# A nanobody against an endoflagellar protein

The target was an endoflagellar protein from unclassified Acidobacteriota, possibly a single domain of it.

Target sequence: MIVVKKINGQEIVVNCELIETIEFTPHAVMCLTTGEKLIVDETRNDLLKKIIDYKRTIHQRPEAMGWI

Starting nanobody, numbered sequentially along the chain: QVQLVETGGGLVQAGGSLRLSCAASGNIRAISTMGWFRQAPGKQRELVAAIDTRLTPEYADSVKGRFTISRDNTKGSVYLQMNSLKPEDTAVYYCAALVPIRPGLYNLYWGRGTQVTVSS

This is the structural model for those sequences.
């Protein structure tokens, strides 16, 4: 799970496993496996860091917590 | 549509205890998971503890055995009992709540935070 800020200022939690593609023009557009598109107010570097840090955490702590 | 207000922060000596409270208002019946995050100066905000509607708690490793999260689903309140406090626990503590949109997608709501300072 990662926390991202939508363009309208609302923070949301997204399951990274639902992210199919991400486009940057100029805002990040997250295309989910459900077909939903989320426009997020995140820089490329910040968003990629959040995803990488999530992937690193679940590899180091395989007992994944619900929200955590 | 959900508002969160923290109380119970303060200054305490190492080895002491504090109890944080968080009251939710608005659409409290829609809340799924509640929890506590903390942020020390110059550090990223980190999860401390979380609790679902079935009252199943989860804890960060750094607080296991010292902190206890509890929840009153009827009031929409969450609590954090903090024992054996260390200077490293010094941070602003934030109440947080998740409201489901659909599986794997949640709205996240924050409280304003309450300062906890642990002196040696």
């Amino acid at each position: 799970m990662i926390v991202v800020k939508k363009i309208n200022g609302q923070e949301i939690v997204v399951n990274c496993e639902l992210i199919e593609t991400i486009e940057f023009t100029p805002h990040a557009v997250m295309c989910l496996t459900t077909g939903e598109k989320l426009i997020v107010d995140e820089t490329r570097n910040d968003l990629l860091k959040k995803i990488i840090d999530y992937k690193r955490t679940i590899h180091q702590r395989p007992e994944a917590m619900g929200w955590i | 549509q959900v508002q969160l207000v923290e109380t119970g922060g303060g200054l305490v000596q190492a080895g002491g205890s504090l109890r944080l409270s968080c009251a939710a208002s608005g659409n409290i019946r829609a809340i799924s998971t509640m929890g506590w995050f903390r942020q020390a100066p110059g550090k990223q905000r980190e999860l401390v503890a979380a609790i679902d509607t079935r009252l199943t708690p989860e804890y960060a490793d750094s607080v296991k055995g010292r902190f206890t999260i509890s929840r009153d689903n009827t009031k929409g309140s969450v609590y954090l009992q903090m024992n054996s406090l260390k200077p490293e626990d010094t941070a602003v503590y934030y109440c947080a709540a998740l409201v489901p949109i659909r599986p794997g997608l949640y709205n996240l709501y924050w409280g304003r935070g309450t300062q906890v300072t642990v002196s040696s």

All structures and changes in binding described here were predicted, not measured.

## E58Y/Y109N

We began with E58Y/Y109N. The binder's E58, in CDR2, rested against target M65, while Y109, in CDR3, grazed target Q10. Under these mutations, the predicted interface became much weaker, and we kept the starting sequence as the parent. The mutant had no reliable pose, so we could not tell which mutation was responsible.

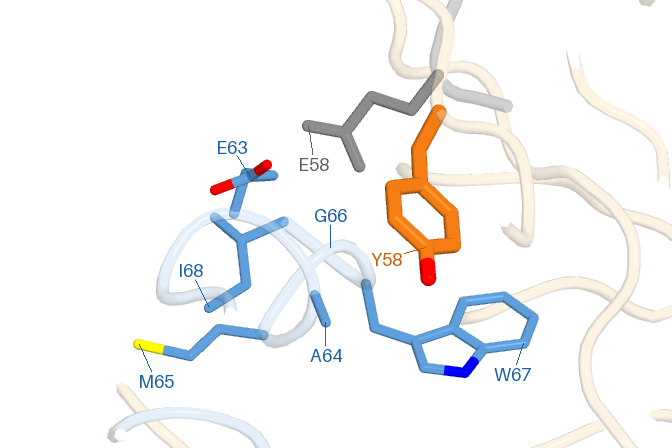
E58Y near target residues E63 to I68, with the old side chain gray, the new one orange and the target blue. The close-ups each come from a single predicted structure, whose polar contacts are dashed; the text goes by what most predictions agree on, which may be fewer bonds.

## T33Y/L105V

In CDR1, T33 lay against target W67, and in CDR3, L105 lay against target V14 and L32. Predicted binding after T33Y/L105V was better than the parent's, and this mutant became the parent sequence.

Y33 now reached target M1 and M65, while V105 only brushed its surroundings. The binder's A50 gained contact with target M65 and W67, although L108 lost a backbone hydrogen bond to target Q10. An aromatic ring plausibly suited those flexible methionines, but neither mutation was tried alone.

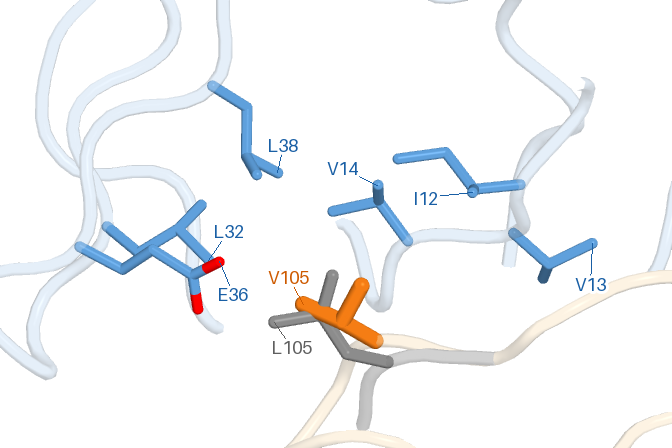
L105V beside target I12, V13, V14, L32, E36 and L38.

## P103T

P103, in CDR3, made only glancing contact with target L18 and T34. For P103T, the computed change in binding was negligible, and the parent stayed. Threonine touched the same residues just as lightly, while binder A50 lost contact with target M65. This peripheral position apparently did not need proline's rigidity.

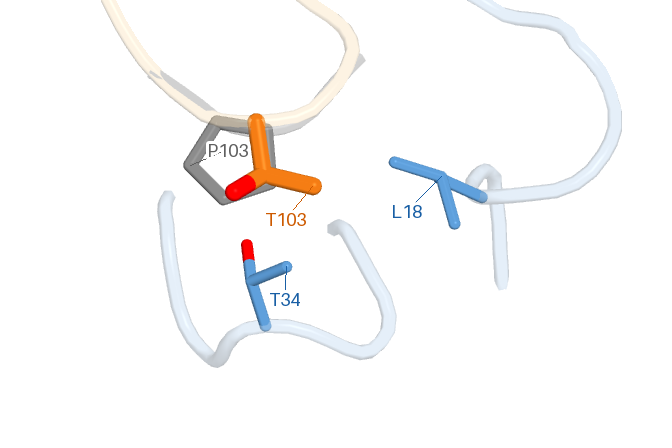
P103T beside target L18 and T34.

## Y59E/N107R

Y59, in CDR2, made a backbone hydrogen bond to target R61, and N107, in CDR3, hydrogen-bonded to target Q10. The modelled interaction of Y59E/N107R lost a great deal of strength against the parent, which we retained. With no trustworthy pose, we had no contacts to explain the loss or to separate the two new charges.

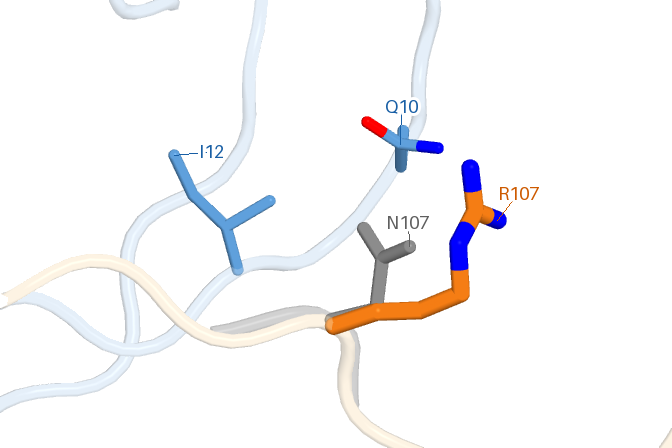
N107R near target Q10 and I12.

## G104Q

Now consider G104 in CDR3, whose backbone hydrogen-bonded to the backbone of target N15. G104Q was predicted to be highly unfavorable for binding, and we set it aside. The mutant could not be placed with confidence. Glycine fits tight spaces and adopts backbone angles that other residues resist, and the loop may have needed either property.

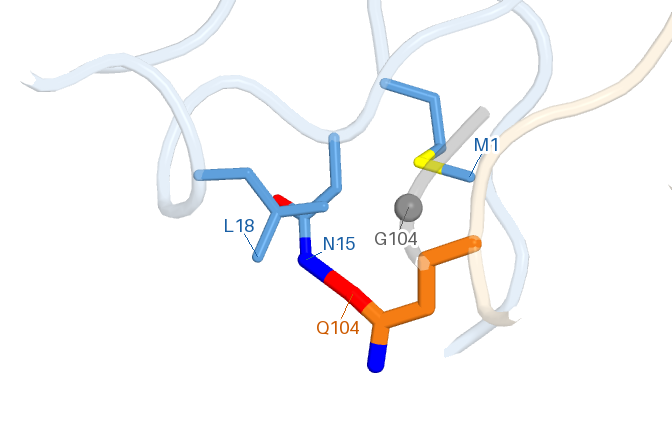
G104Q near target M1, N15 and L18.

## Y33E

Back in CDR1, the parent's Y33 sat against target M1 and M65. Under Y33E, the computed interface became far weaker, so tyrosine stayed.

Glutamate touched and hydrogen-bonded to target W67 instead of reaching the methionines. The binder also lost the hydrogen bonds from Y59 to target R61 and from N107 to target Q10, though L108 regained its bond to Q10. A charged group was probably a poor substitute for a ring on this greasy surface.

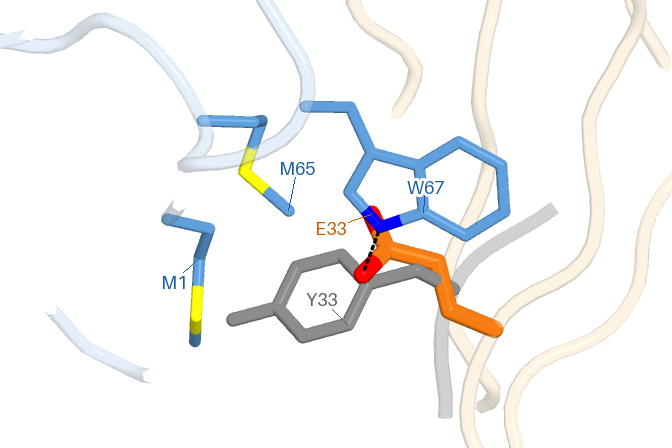
Y33E among target M1, M65 and W67.

## Y33D/L108M

This mutant changed Y33, the partner of target M1 and M65, together with L108 in CDR3, which nestled against target V3, E11 and V13. Predicted binding after Y33D/L108M was much worse than the parent's, and we kept neither mutation. No dependable pose emerged. Aspartate may have shared glutamate's problem at position 33, leaving the effect of methionine unknown.

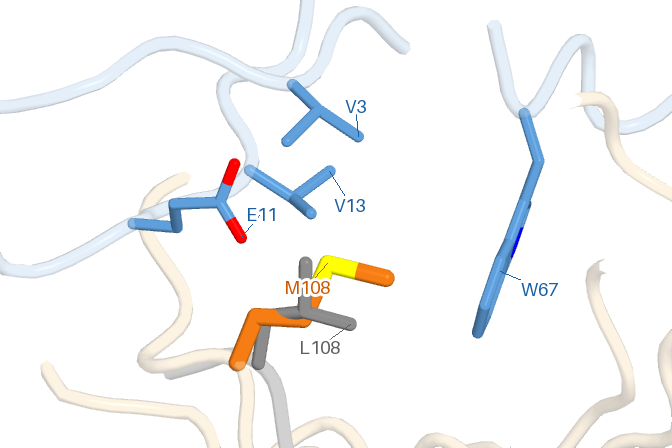
L108M near target V3, E11, V13 and W67.

## I51F/Y59Q

In CDR2, I51 had no persistent contact with the target, while Y59 made its backbone hydrogen bond to target R61. For I51F/Y59Q, the calculation gave a large decrease in binding, and the parent stood. The pose was too uncertain to interpret. Either residue might have supported the nanobody's own fold, but the contacts offered no explanation.

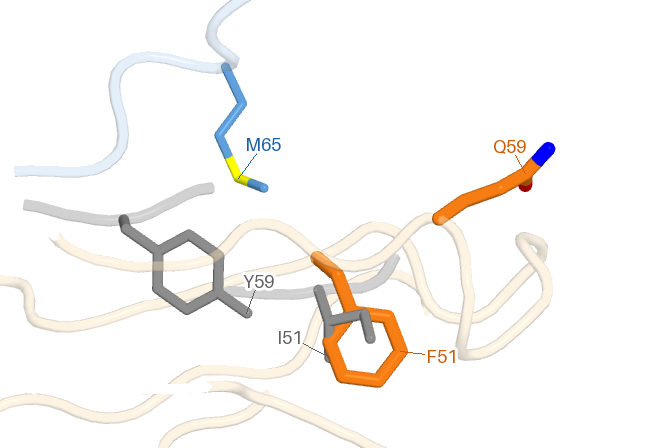
I51F/Y59Q laid onto the parent's pose, with target M65.

## E58D

The binder's E58 lay against target A64 and M65 and hydrogen-bonded to the M65 backbone. The modelled interaction of E58D gained strength over the parent, and this mutant became the new parent sequence.

Aspartate preserved those contacts and added a salt bridge to target R61. It carries the same charge on a side chain one carbon shorter, which probably placed the carboxylate where it could serve both partners.

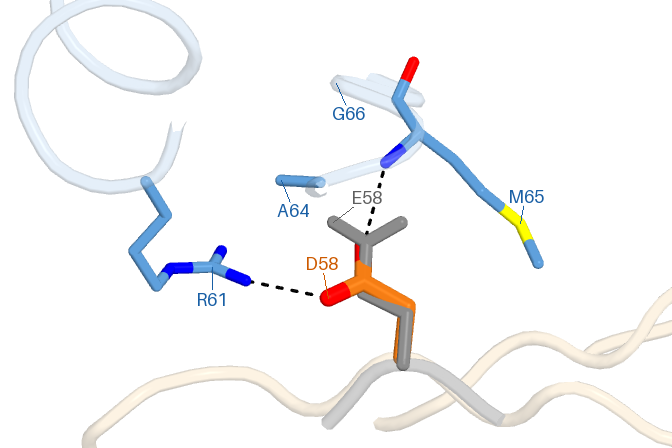
E58D beside target R61, A64, M65 and G66.

## Y33K/D58E

Here we changed Y33, which touched target M1 and M65, and D58, which held target R61, A64 and M65. Y33K/D58E was predicted to be strongly unfavorable for binding, so the parent remained.

K33 lay against target W67 instead of the methionines, and E58 made no lasting contact. Glutamate had already scored below aspartate here, and lysine probably added to the cost by giving up the ring's packing, though we could not divide the loss between them.

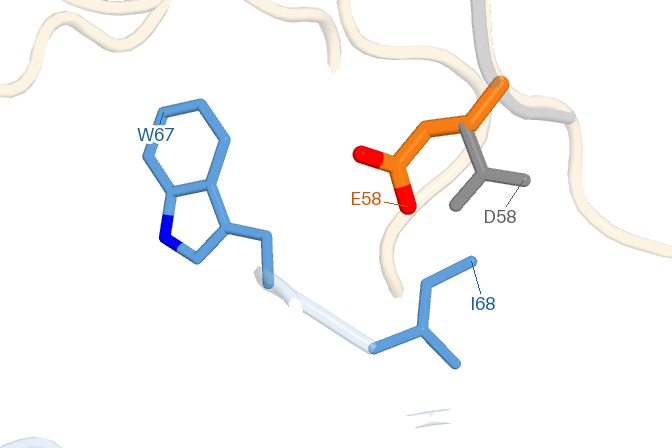
D58E with the old binder laid onto the new pose, near target W67 and I68.

## G104L/L108K

Both of these CDR3 positions paired backbone to backbone with the target, G104 with N15 and L108 with E11. The leucine also contacted target V3 and V13. Under G104L/L108K, the predicted interface weakened sharply, and we discarded the mutant. It had no credible pose. Losing glycine may have been enough, as with G104Q, and a charge beside the target's valines could have compounded it.

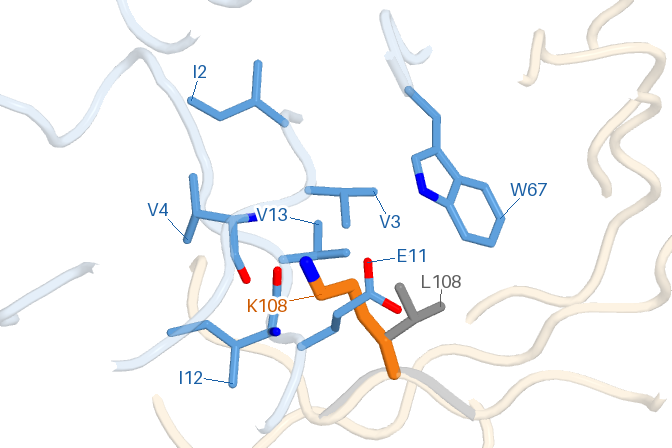
L108K laid onto the parent's pose, near target I2 to V4, E11 to V13 and W67.

## L98M

L98, in CDR3, sat among target M1, V13 and W67. Computed binding after L98M was worse than the parent's, so leucine stayed.

Methionine kept the same partners, but target W67 gained contact with binder Y33 and lost it with binder A96. The longer, more flexible side chain may have disturbed the fit around the tryptophan. Being hydrophobic was apparently not enough.

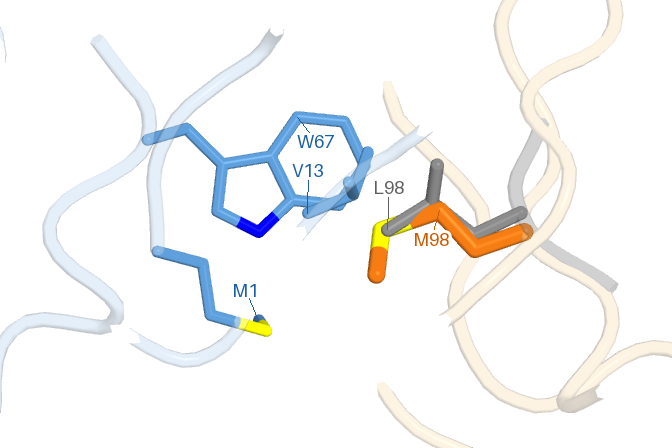
L98M among target M1, V13 and W67.

## D52P/A96G

D52, in CDR2, just skimmed target M65, and A96, in CDR3, pressed against target W67. For D52P/A96G, predicted binding fell steeply, and the parent was unchanged. There was no convincing pose to inspect. Glycine removed a methyl group from beside the tryptophan, and proline could have strained CDR2, so either was a plausible cause.

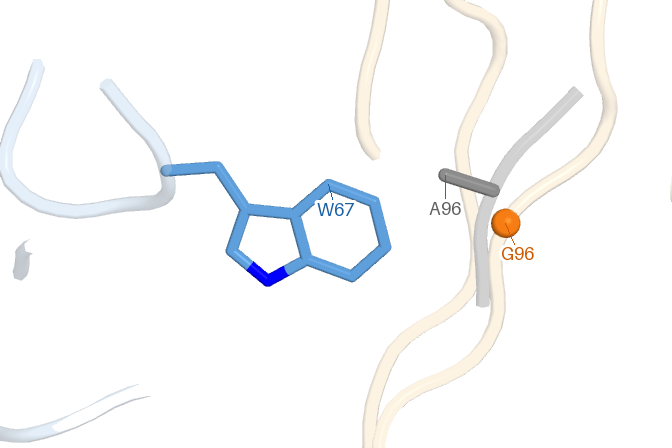
A96G beside target W67.

## L55G/R102S

L55, in CDR2, had no regular target contact, whereas R102, in CDR3, lay against target E36 and formed a salt bridge with it. The predicted interaction of L55G/R102S gained strength over the parent, and we carried both mutations forward.

S102 hydrogen-bonded to target E36, and G55 still made no consistent contact. So the salt bridge was dispensable in this pairing. Serine may have been cheaper to immobilize than arginine, or glycine may have relaxed CDR2, but the contacts did not settle it.

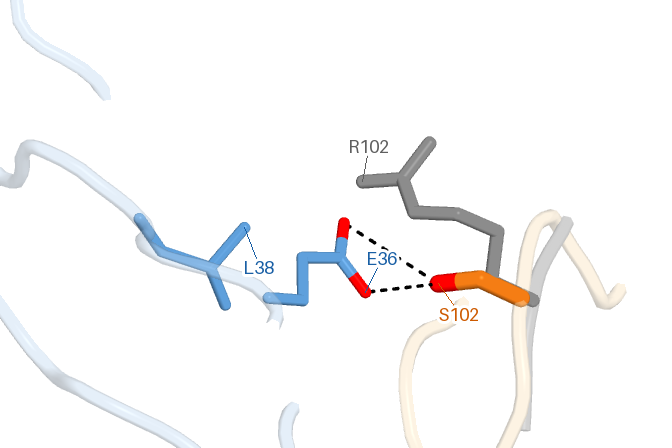
R102S near target E36 and L38.

## Y106P

Y106, in CDR3, leaned on target M1 and V13 and shared backbone hydrogen bonding with V13. Y106P was computed to be very unfavorable for binding, and we kept tyrosine. No pose could be assigned with confidence. Proline lacks both the aromatic ring and a backbone NH, so it probably disrupted the packing and the pairing with the target's strand.

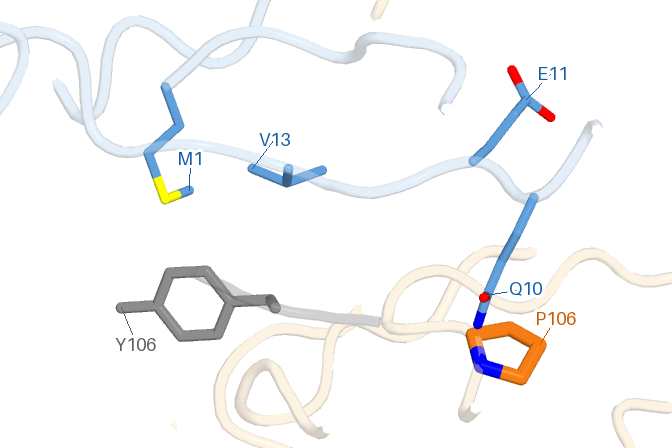
Y106P laid onto the parent's pose, near target M1, Q10, E11 and V13.

## A50F

A50, in CDR2, was tucked against target M65 and W67. Under A50F, the modelled interface became weaker, and the parent was retained. Phenylalanine touched both residues, but binder A96 lost target W67 and binder L98 lost target M1. The ring probably crowded a space that a methyl group had already filled adequately.

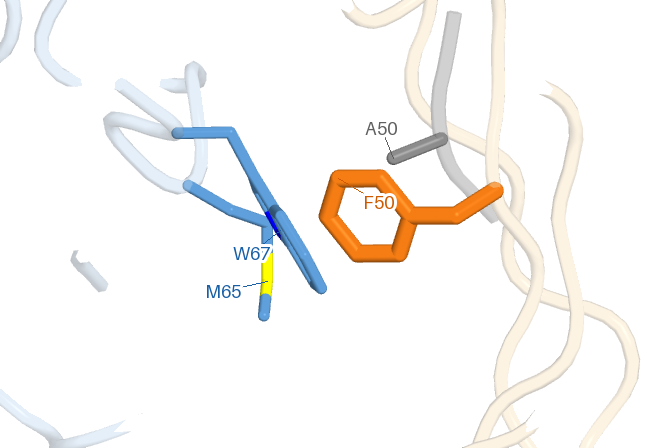
A50F beside target M65 and W67.

## G35L/L108V

G35, in CDR1, lightly touched target W67, while L108 contacted target V3, E11 and V13 and paired with the E11 backbone. Predicted binding after G35L/L108V was far worse than the parent's, and neither mutation was kept.

The pose shifted. L35 found no stable partner, and V108 touched target E11, I12 and V13 without the backbone bond. Binder F37 moved from target W67 to V3, and binder Y33 and A50 lost target M65. Leucine may have crowded out the tryptophan, although the shorter valine could also have contributed.

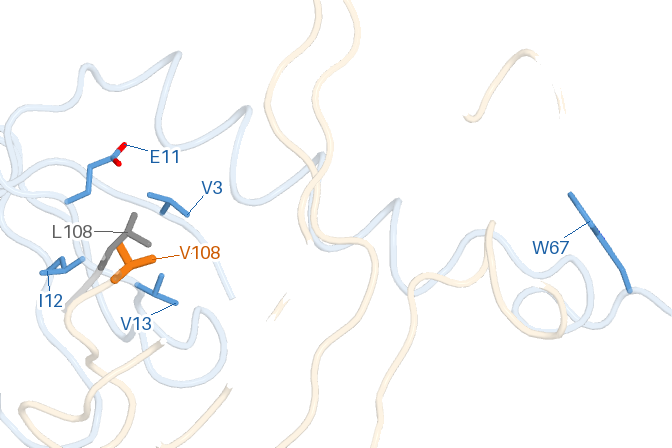
L108V near target V3, E11, I12, V13 and W67.

## D58L

The binder's D58 formed the salt bridge to target R61, touched A64 and M65, and hydrogen-bonded to the M65 backbone. For D58L, the computed change was a large decrease in binding, so aspartate stayed.

Leucine touched only target E63, and binder Y33 and A50 lost their methionine contacts. Leucine resembles aspartate in shape but can make neither polar interaction, which suggested that the carboxylate had helped position this target loop for its neighbors.

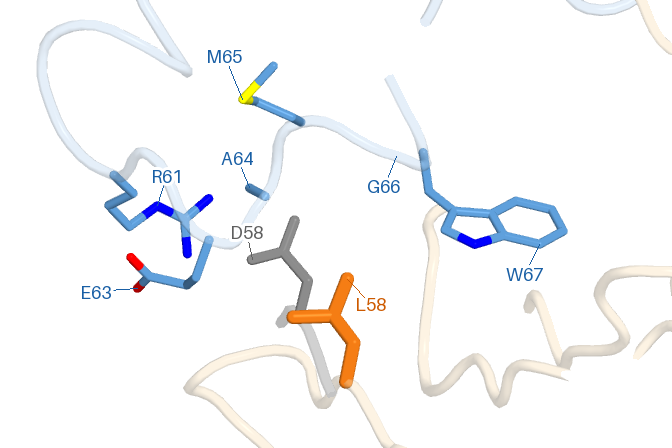
D58L near target R61 and E63 to W67.

## What this target wanted from a binder

The best design carried T33Y/L55G/E58D/R102S/L105V. Its predicted binding was far better than that of the starting nanobody, and its interface was modelled with confidence.

Final sequence: QVQLVETGGGLVQAGGSLRLSCAASGNIRAISYMGWFRQAPGKQRELVAAIDTRGTPDYADSVKGRFTISRDNTKGSVYLQMNSLKPEDTAVYYCAALVPISPGVYNLYWGRGTQVTVSS

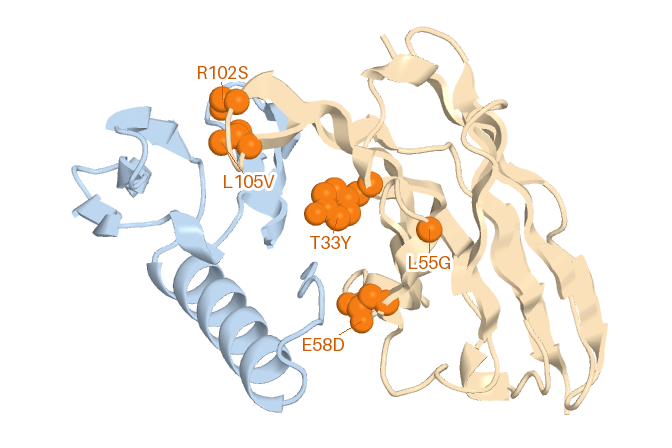
The whole final complex, with the target pale blue, the binder pale orange and the side chains that differ from the start as orange spheres.

The predictions favored a closely fitted hydrophobic surface around target M1, M65 and W67. On the binder, that meant an aromatic tyrosine at 33, a small alanine at 50 and leucine at 98, with F37, L47 and A96 also surrounding the tryptophan. Beside this patch, they favored the short, acidic D58, which engaged both target R61 and the M65 backbone.

They also favored preserving the CDR3 backbone pairing, from binder G104, Y106 and L108 to target N15, V13 and E11. Y106 and L108 added hydrophobic packing, and framework W110 hydrogen-bonded to target E11. Toward the edge, the smaller S102 and V105 were accommodated, though each arrived with another mutation, and position 103 tolerated threonine.

The changes to avoid, by these predictions, were charge at 33, extra bulk at 50, a longer or nonpolar residue at 58, methionine at 98, a side chain at 104 and proline at 106. Replacements at 35, 59, 96 and 108 also fared poorly, but only ever in pairs, so their individual costs remained unknown.